Designing a minibinder for an ABM domain-containing protein

The target was an ABM domain-containing protein from Candidatus Marinimicrobia.

Target sequence: MIESIDEYVIKPEYRARFELTFGPGGAWDHMFSRCEGYRGTTVLRDTETPERFLVVNLWDSVEHRDKALKKHEEALSHVRTDLNAWTESEMYQGVFTVLVKAIVRPRHFGRQSSKERRY

Starting binder: MVELSEEEARRLRREYVRIAREEYPDYNVVEVVLLEVDGEPYIRVVLEPGEDIPEDPPYGRFFEFMPIKELR

Co-folded model of the target and the binder:
Amino acid sequence: MIESIDEYVIKPEYRARFELTFGPGGAWDHMFSRCEGYRGTTVLRDTETPERFLVVNLWDSVEHRDKALKKHEEALSHVRTDLNAWTESEMYQGVFTVLVKAIVRPRHFGRQSSKERRY
Amino acid sequence: MVELSEEEARRLRREYVRIAREEYPDYNVVEVVLLEVDGEPYIRVVLEPGEDIPEDPPYGRFFEFMPIKELR
Repeated sequence: MIESIDEYVIKPEYRARFELTFGPGGAWDHMFSRCEGYRGTTVLRDTETPERFLVVNLWDSVEHRDKALKKHEEALSHVRTDLNAWTESEMYQGVFTVLVKAIVRPRHFGRQSSKERRY
Repeated sequence: MVELSEEEARRLRREYVRIAREEYPDYNVVEVVLLEVDGEPYIRVVLEPGEDIPEDPPYGRFFEFMPIKELR
């Protein structure tokens, strides 16, 4: 299992468009949601630098990722053109092997409301 | 690359959860991800705002997307 990780520093006026692109039903989701070996996309914002984001794509293998990128290369080219226009600085990109993904359970005081999803 | 045991993974998780809580007391730690590229280990700690921080926008947060420091 691998993560494809892309870093962006997004201009404030384009943040909403950035979010829509990588959000549910956006252009990124539309390209990859039915691709074999695609496991999903997570957008993370830096706690110290609110304009800095990581877009994390989870794949079963590098081969699945490469096949999907080639299959959708034209649409991906358009999305990347938009991303270049929306970013303030150079971006880090990398493909990482996932060694461990350890979920940390929330503290229980967030569950005392009758709505189990009170986050 | 390394044979990362369950015990080593739990130890690293506990250490970075402690660091994250010390550095970001107003956030909840959601996930610790251990990654590798070209034999170099990396770590990412995923946070979310606590009850005292308004969630706007509804993104996850992160810190420590970097090579694992040699023993802290």

All structures and outcomes here are computed predictions, and none has been tested by experiment.

The first trial made L4V+V17L+R61V+F63M in the binder, and predicted binding went down sharply. In the starting design, L4 rested on target V100 and V17 on V104. On the binder's third strand, R61 lay against target T47 and the like-charged R45, while F63 only grazed T47. The variant could not be placed reliably, so whatever came of removing that like charge, the set as a whole was not tolerated.

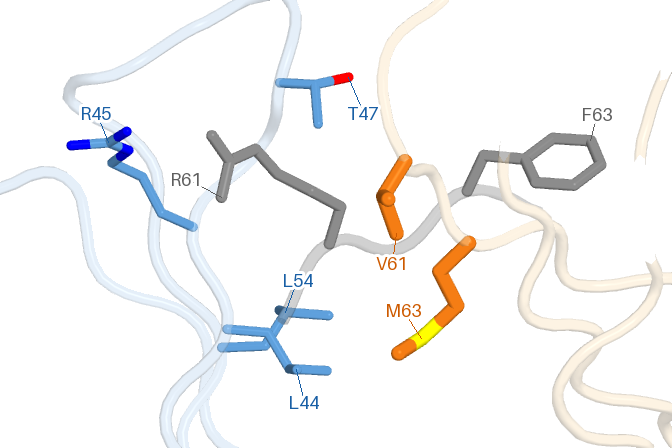
Binder F63M and R61V near target L44, R45, T47 and L54, with old side chains gray, new ones orange and target residues blue. The close-ups each come from a single predicted structure, whose polar contacts are dashed; the text counts only contacts that most of the models share.

The second trial was L4R+V33R+E36I+F62Q, and the modelled hold on the target became much looser. V33 and E36, on the first strand, had touched target K101 and L99, and F62 had nestled among target L44, R45, D46, R52 and L54. No dependable complex remained. An arginine beside a lysine, or a polar glutamine in place of a well-packed ring, could each be costly, but we cannot separate them here.

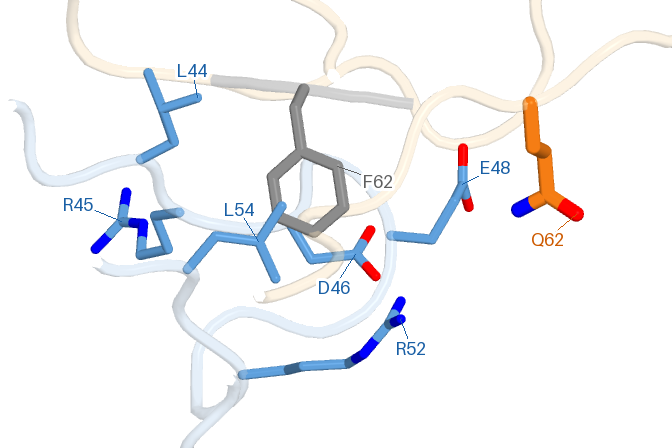
Binder F62Q, overlaid on the earlier pose, with target L44, R45, D46, R52 and L54.

When R44W+F62Y was introduced, predicted binding declined steeply. Binder R44, on the second strand, had formed a salt bridge with target E3 and leaned on L44 and V56. Tryptophan cannot supply that charge, and tyrosine adds a hydroxyl to the closely surrounded ring at position 62. Either might explain why the binder found no settled position.

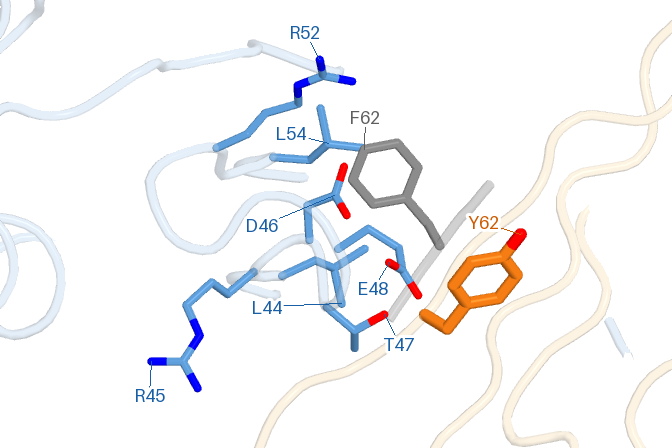
Binder F62Y among target L44, R45, D46, T47, R52 and L54.

Next we come to L35E, which greatly diminished predicted binding. This first-strand leucine had packed against target F96, V98 and E3, and with glutamate the binding mode became uncertain. Since it was a lone mutation, we can be more specific: a negative charge probably sits badly between two hydrophobic residues and another acid.

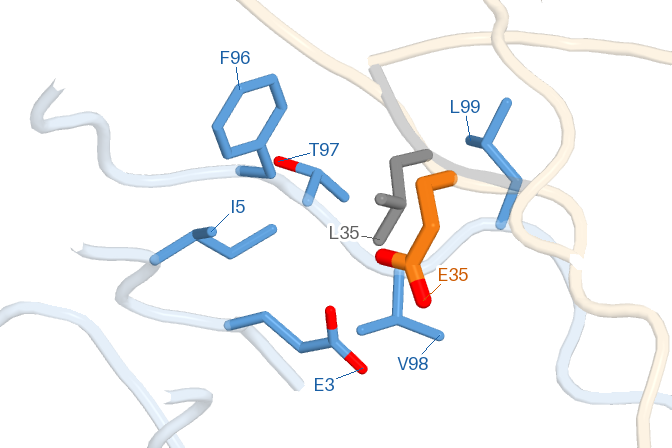
Binder L35E, overlaid on the earlier pose, with target E3, F96 and V98.

V32Y+E51Q+G60E+F65L weakened predicted binding severely. The backbones of binder V32 and G60 had hydrogen-bonded to target A102 and R45, respectively, while E51 had no lasting contact. F65, on the third strand, had met a hydrophobic cluster of target I5, L54, Y92 and F96. Leucine may fill that space less well, though the other mutations could equally account for the lack of a convincing complex.

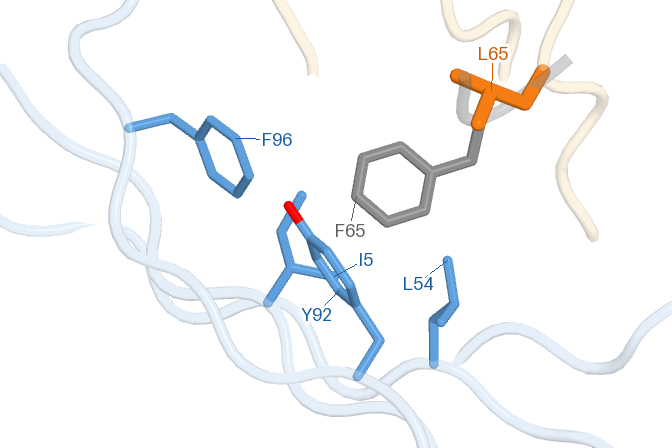
Binder F65L with target I5, L54, Y92 and F96.

With L35V+V46L+Y59Q+R61L, expected binding fell a long way. This trial shortened binder L35 beside target F96 and V98, enlarged V46 against target L44, removed the Y59 ring from target E19, and took the charge off R61. The variant had no trustworthy placement. Positions 35 and 46 stayed hydrophobic, so shape may have mattered, but no single cause was isolated.

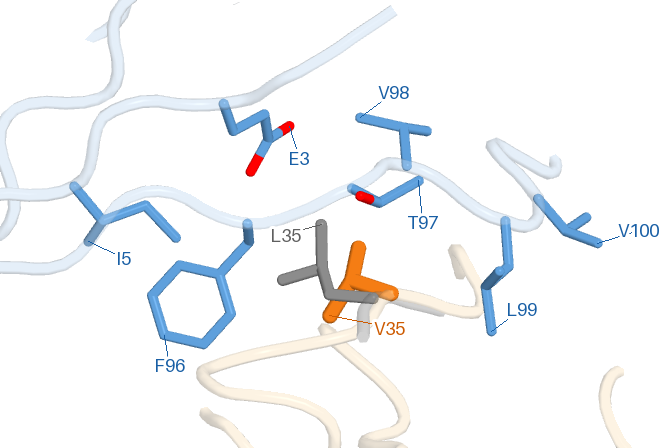
Binder L35V, overlaid on the earlier pose, with target E3, F96 and V98.

The next change was L4M+E31G+F63A+F65V, and the predicted grip was far looser. Binder L4 had touched target V100, and E31 had lain along K101. Glycine removes that side chain and tends to destabilize strands, while the two phenylalanine mutations strip bulk from the third strand, including the ring facing target I5, L54 and F96. Together these losses plausibly explain why no clear binding mode survived.

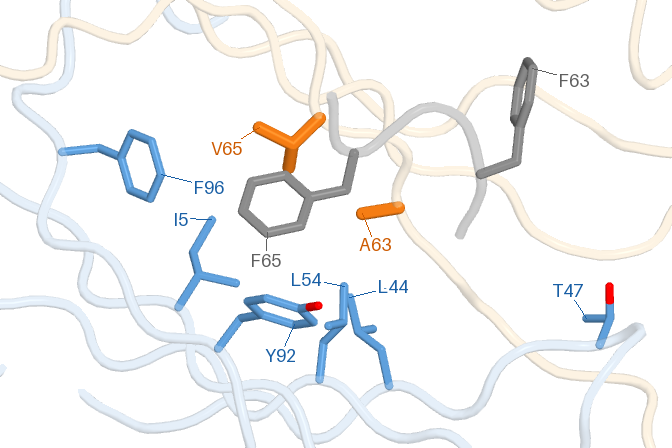
Binder F65V and F63A with target I5, T47, L54, Y92 and F96.

When E36D went into the binder, computed binding dropped heavily. E36 had paired its backbone with target T97 and packed on L99. Aspartate keeps the charge and is just one carbon shorter, yet the complex could no longer be modelled with confidence. It may reach L99 less well, and it is generally a poor strand former. Even a conservative substitution can be expensive on a pairing strand.

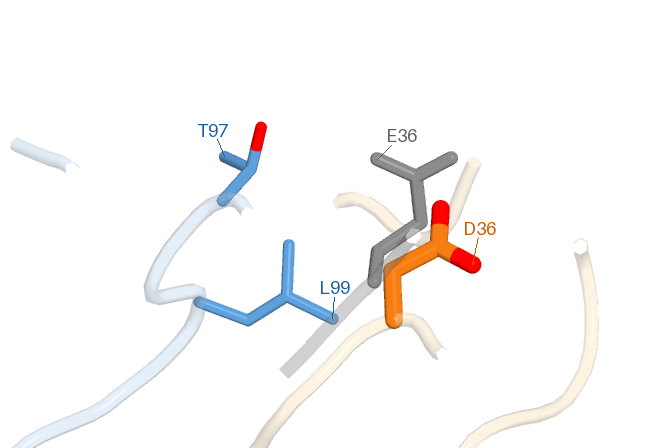
Binder E36D with target T97 and L99.

Now consider R21E+V29W+L34M+L35Y, which left predicted binding much diminished. R21, in the binder's helix, had no persistent contact. The others all lay on the first strand: V29 against target V104, L34 bonded through its backbone to L99 and V100, and L35 against F96 and V98. Two large rings may have crowded this edge, although without a reliable structure that remains a guess. The starting binder was still the working design.

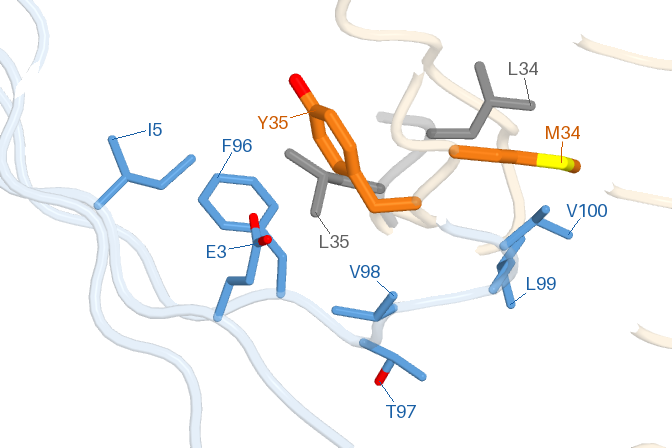
Binder L35Y and L34M with target E3, F96, V98, L99 and V100.

V30Q+G60V strengthened predicted binding. On the first strand, Q30 kept the backbone hydrogen bond that valine had made with target V104. In the loop before the third strand, position 60 gave up its backbone bond to target R45 and packed against E19 instead, while binder F63 picked up target R52. The new valine contact is a tempting explanation, but neither mutation was tested alone. Both entered the working design.

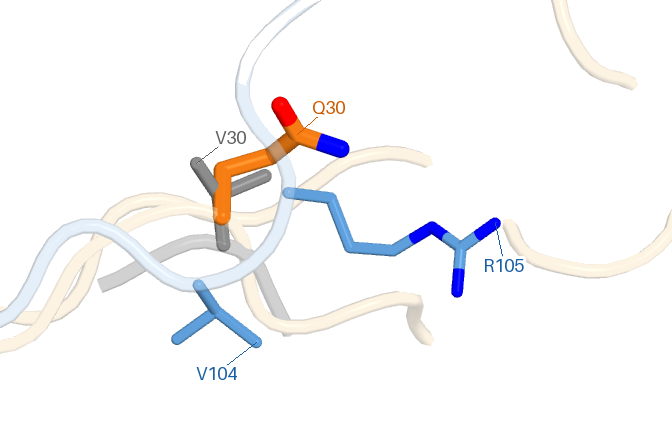
Binder V30Q with target V104 and R105.

With V17R+E55D added to that design, predicted binding went far down. Binder V17 had reached from the helix to target V104, whereas E55 sat in a loop with no regular partner. No credible complex emerged. A long, charged arginine seems a poor substitute at a small hydrophobic contact, though this pair alone could not establish the cause.

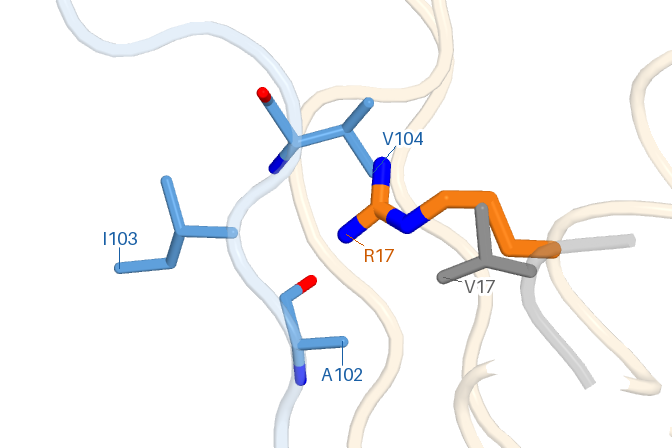
Binder V17R, overlaid on the earlier pose, with target A102, I103 and V104.

Then came L12F+E31D+L34Y+P57T, and the modelled hold loosened dramatically. In the working design, binder L12 and L34 both packed on target V100, E31 formed a salt bridge with K101, and P57 made no sustained contact. Two aromatic rings might overfill the space around V100, and a shorter acid might miss K101. The variant's position was too uncertain to tell.

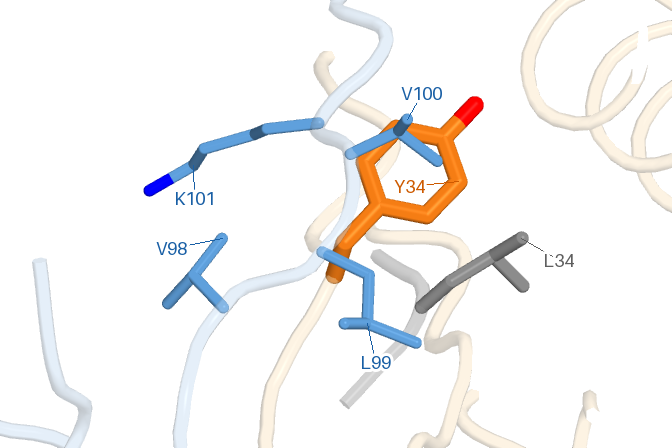
Binder L34Y, overlaid on the earlier pose, with target L99, V100 and K101.

When E55D+F62M was introduced, predicted binding declined greatly, and no firm pose was found. Binder F62 had by now been resting on target R45 and T47, while E55 had no stable contact, making the ring the likelier loss. Glutamine, tyrosine and methionine at position 62 had all appeared in much weaker predictions. That suggests a preference for phenylalanine, although each came with other mutations.

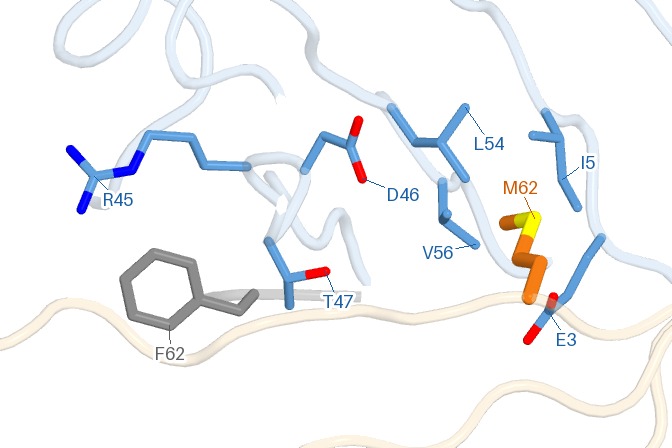
Binder F62M, overlaid on the earlier pose, with target R45, D46 and T47.

Our next trial was E3K+E23R+V37K+E55D, which enhanced predicted binding. Binder positions 3, 23 and 55 had no steady contact before or after, and K37 packed on target F96 as valine had, presumably through its hydrocarbon stem. Elsewhere, binder R44 gained target L54 and V60 gained R45, while R21 came near the like-charged target R107. These contacts do not clearly explain the gain or credit any one mutation. All four were carried forward, and the tolerance of E55D here points toward V17R and F62M as the earlier liabilities.

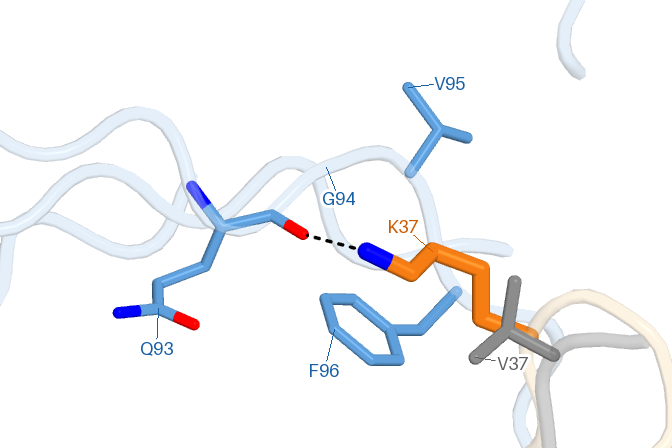
Binder V37K with target Q93, G94, V95 and F96.

R13L weakened predicted binding. From the binder's helix, R13 had packed along target V100, K101 and A102 and hydrogen-bonded to the K101 backbone. Leucine still touched V100 and K101 but lost A102 and the hydrogen bond. Other contacts shifted both ways: binder R10 gained target V100, for instance, and E64 lost T47. Arginine's reach and polar tip probably mattered, and the working design kept it.

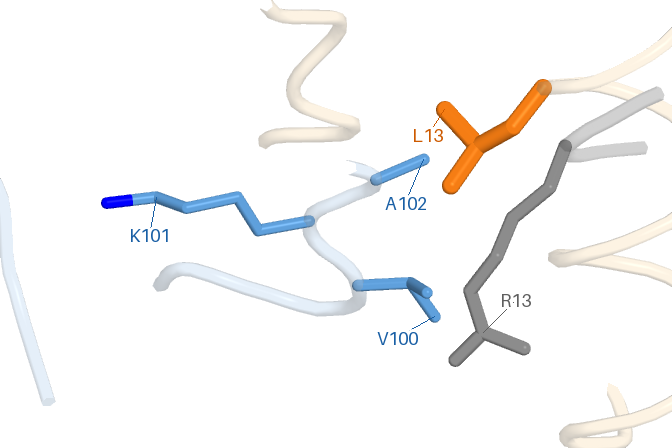
Binder R13L, with the old binder overlaid on the new pose, beside target V100, K101 and A102.

With P57L, predicted binding went up. The proline in this binder loop had only brushed target R45, whereas leucine packed against both R45 and F53. Binder R44 lost its contact with target L54, and R21 no longer sat close to target R107. The likely benefit was a longer hydrophobic side chain reaching an aromatic ring and the stem of an arginine. The mutation was kept.

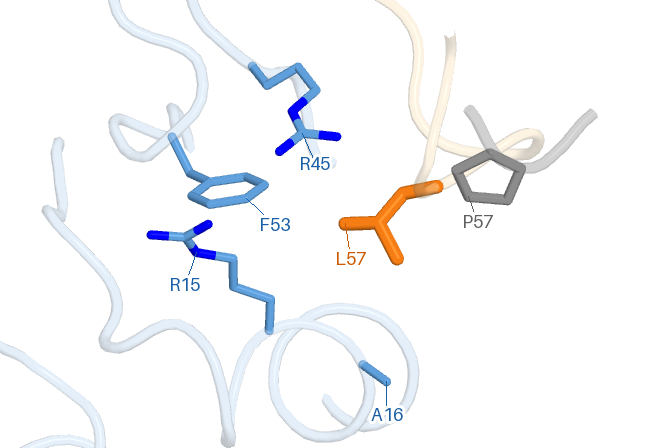
Binder P57L with target R15, A16, R45 and F53.

The best design overall therefore carried E3K+E23R+V30Q+V37K+E55D+P57L+G60V. Its predicted binding was far better than at the start, and its interface was modelled with confidence.

Final binder: MVKLSEEEARRLRREYVRIARERYPDYNVQEVVLLEKDGEPYIRVVLEPGEDIPDDLPYVRFFEFMPIKELR

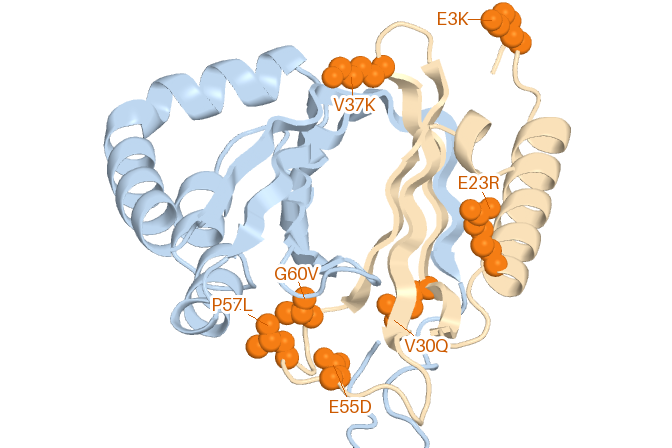
The whole final complex, with the target pale blue, the binder pale orange and side chains that differ from the start as orange spheres.

So what does this target want? The predictions favor a binder strand whose backbone, at positions 30, 32, 34 and 36, pairs with the target from T97 to V104. They favor leucine at 35 against target F96 and V98, and glutamate at 36 against L99. From the helix, they favor arginine at 13 bonding to the target's K101 backbone and, less certainly, valine at 17 on V104. The best design also kept salt bridges from binder E31 to target K101 and from binder R44 to target E3.

Around target R45, the predictions favor hydrophobic packing: leucine at binder position 57 and, with less direct evidence, valine at 60, both reaching target F53. Binder F62, F63 and F65 covered the surface from target T47 across L54 to I5 and F96, with the backbones of 61 and 63 bonded to R45. The clearest things to avoid are an acid at binder position 35, shortening E36 to aspartate, and trading R13 for leucine. Replacing the phenylalanines, putting a charge at 17, or crowding the pairing strand with large rings also looks risky, though that evidence came from combined mutations.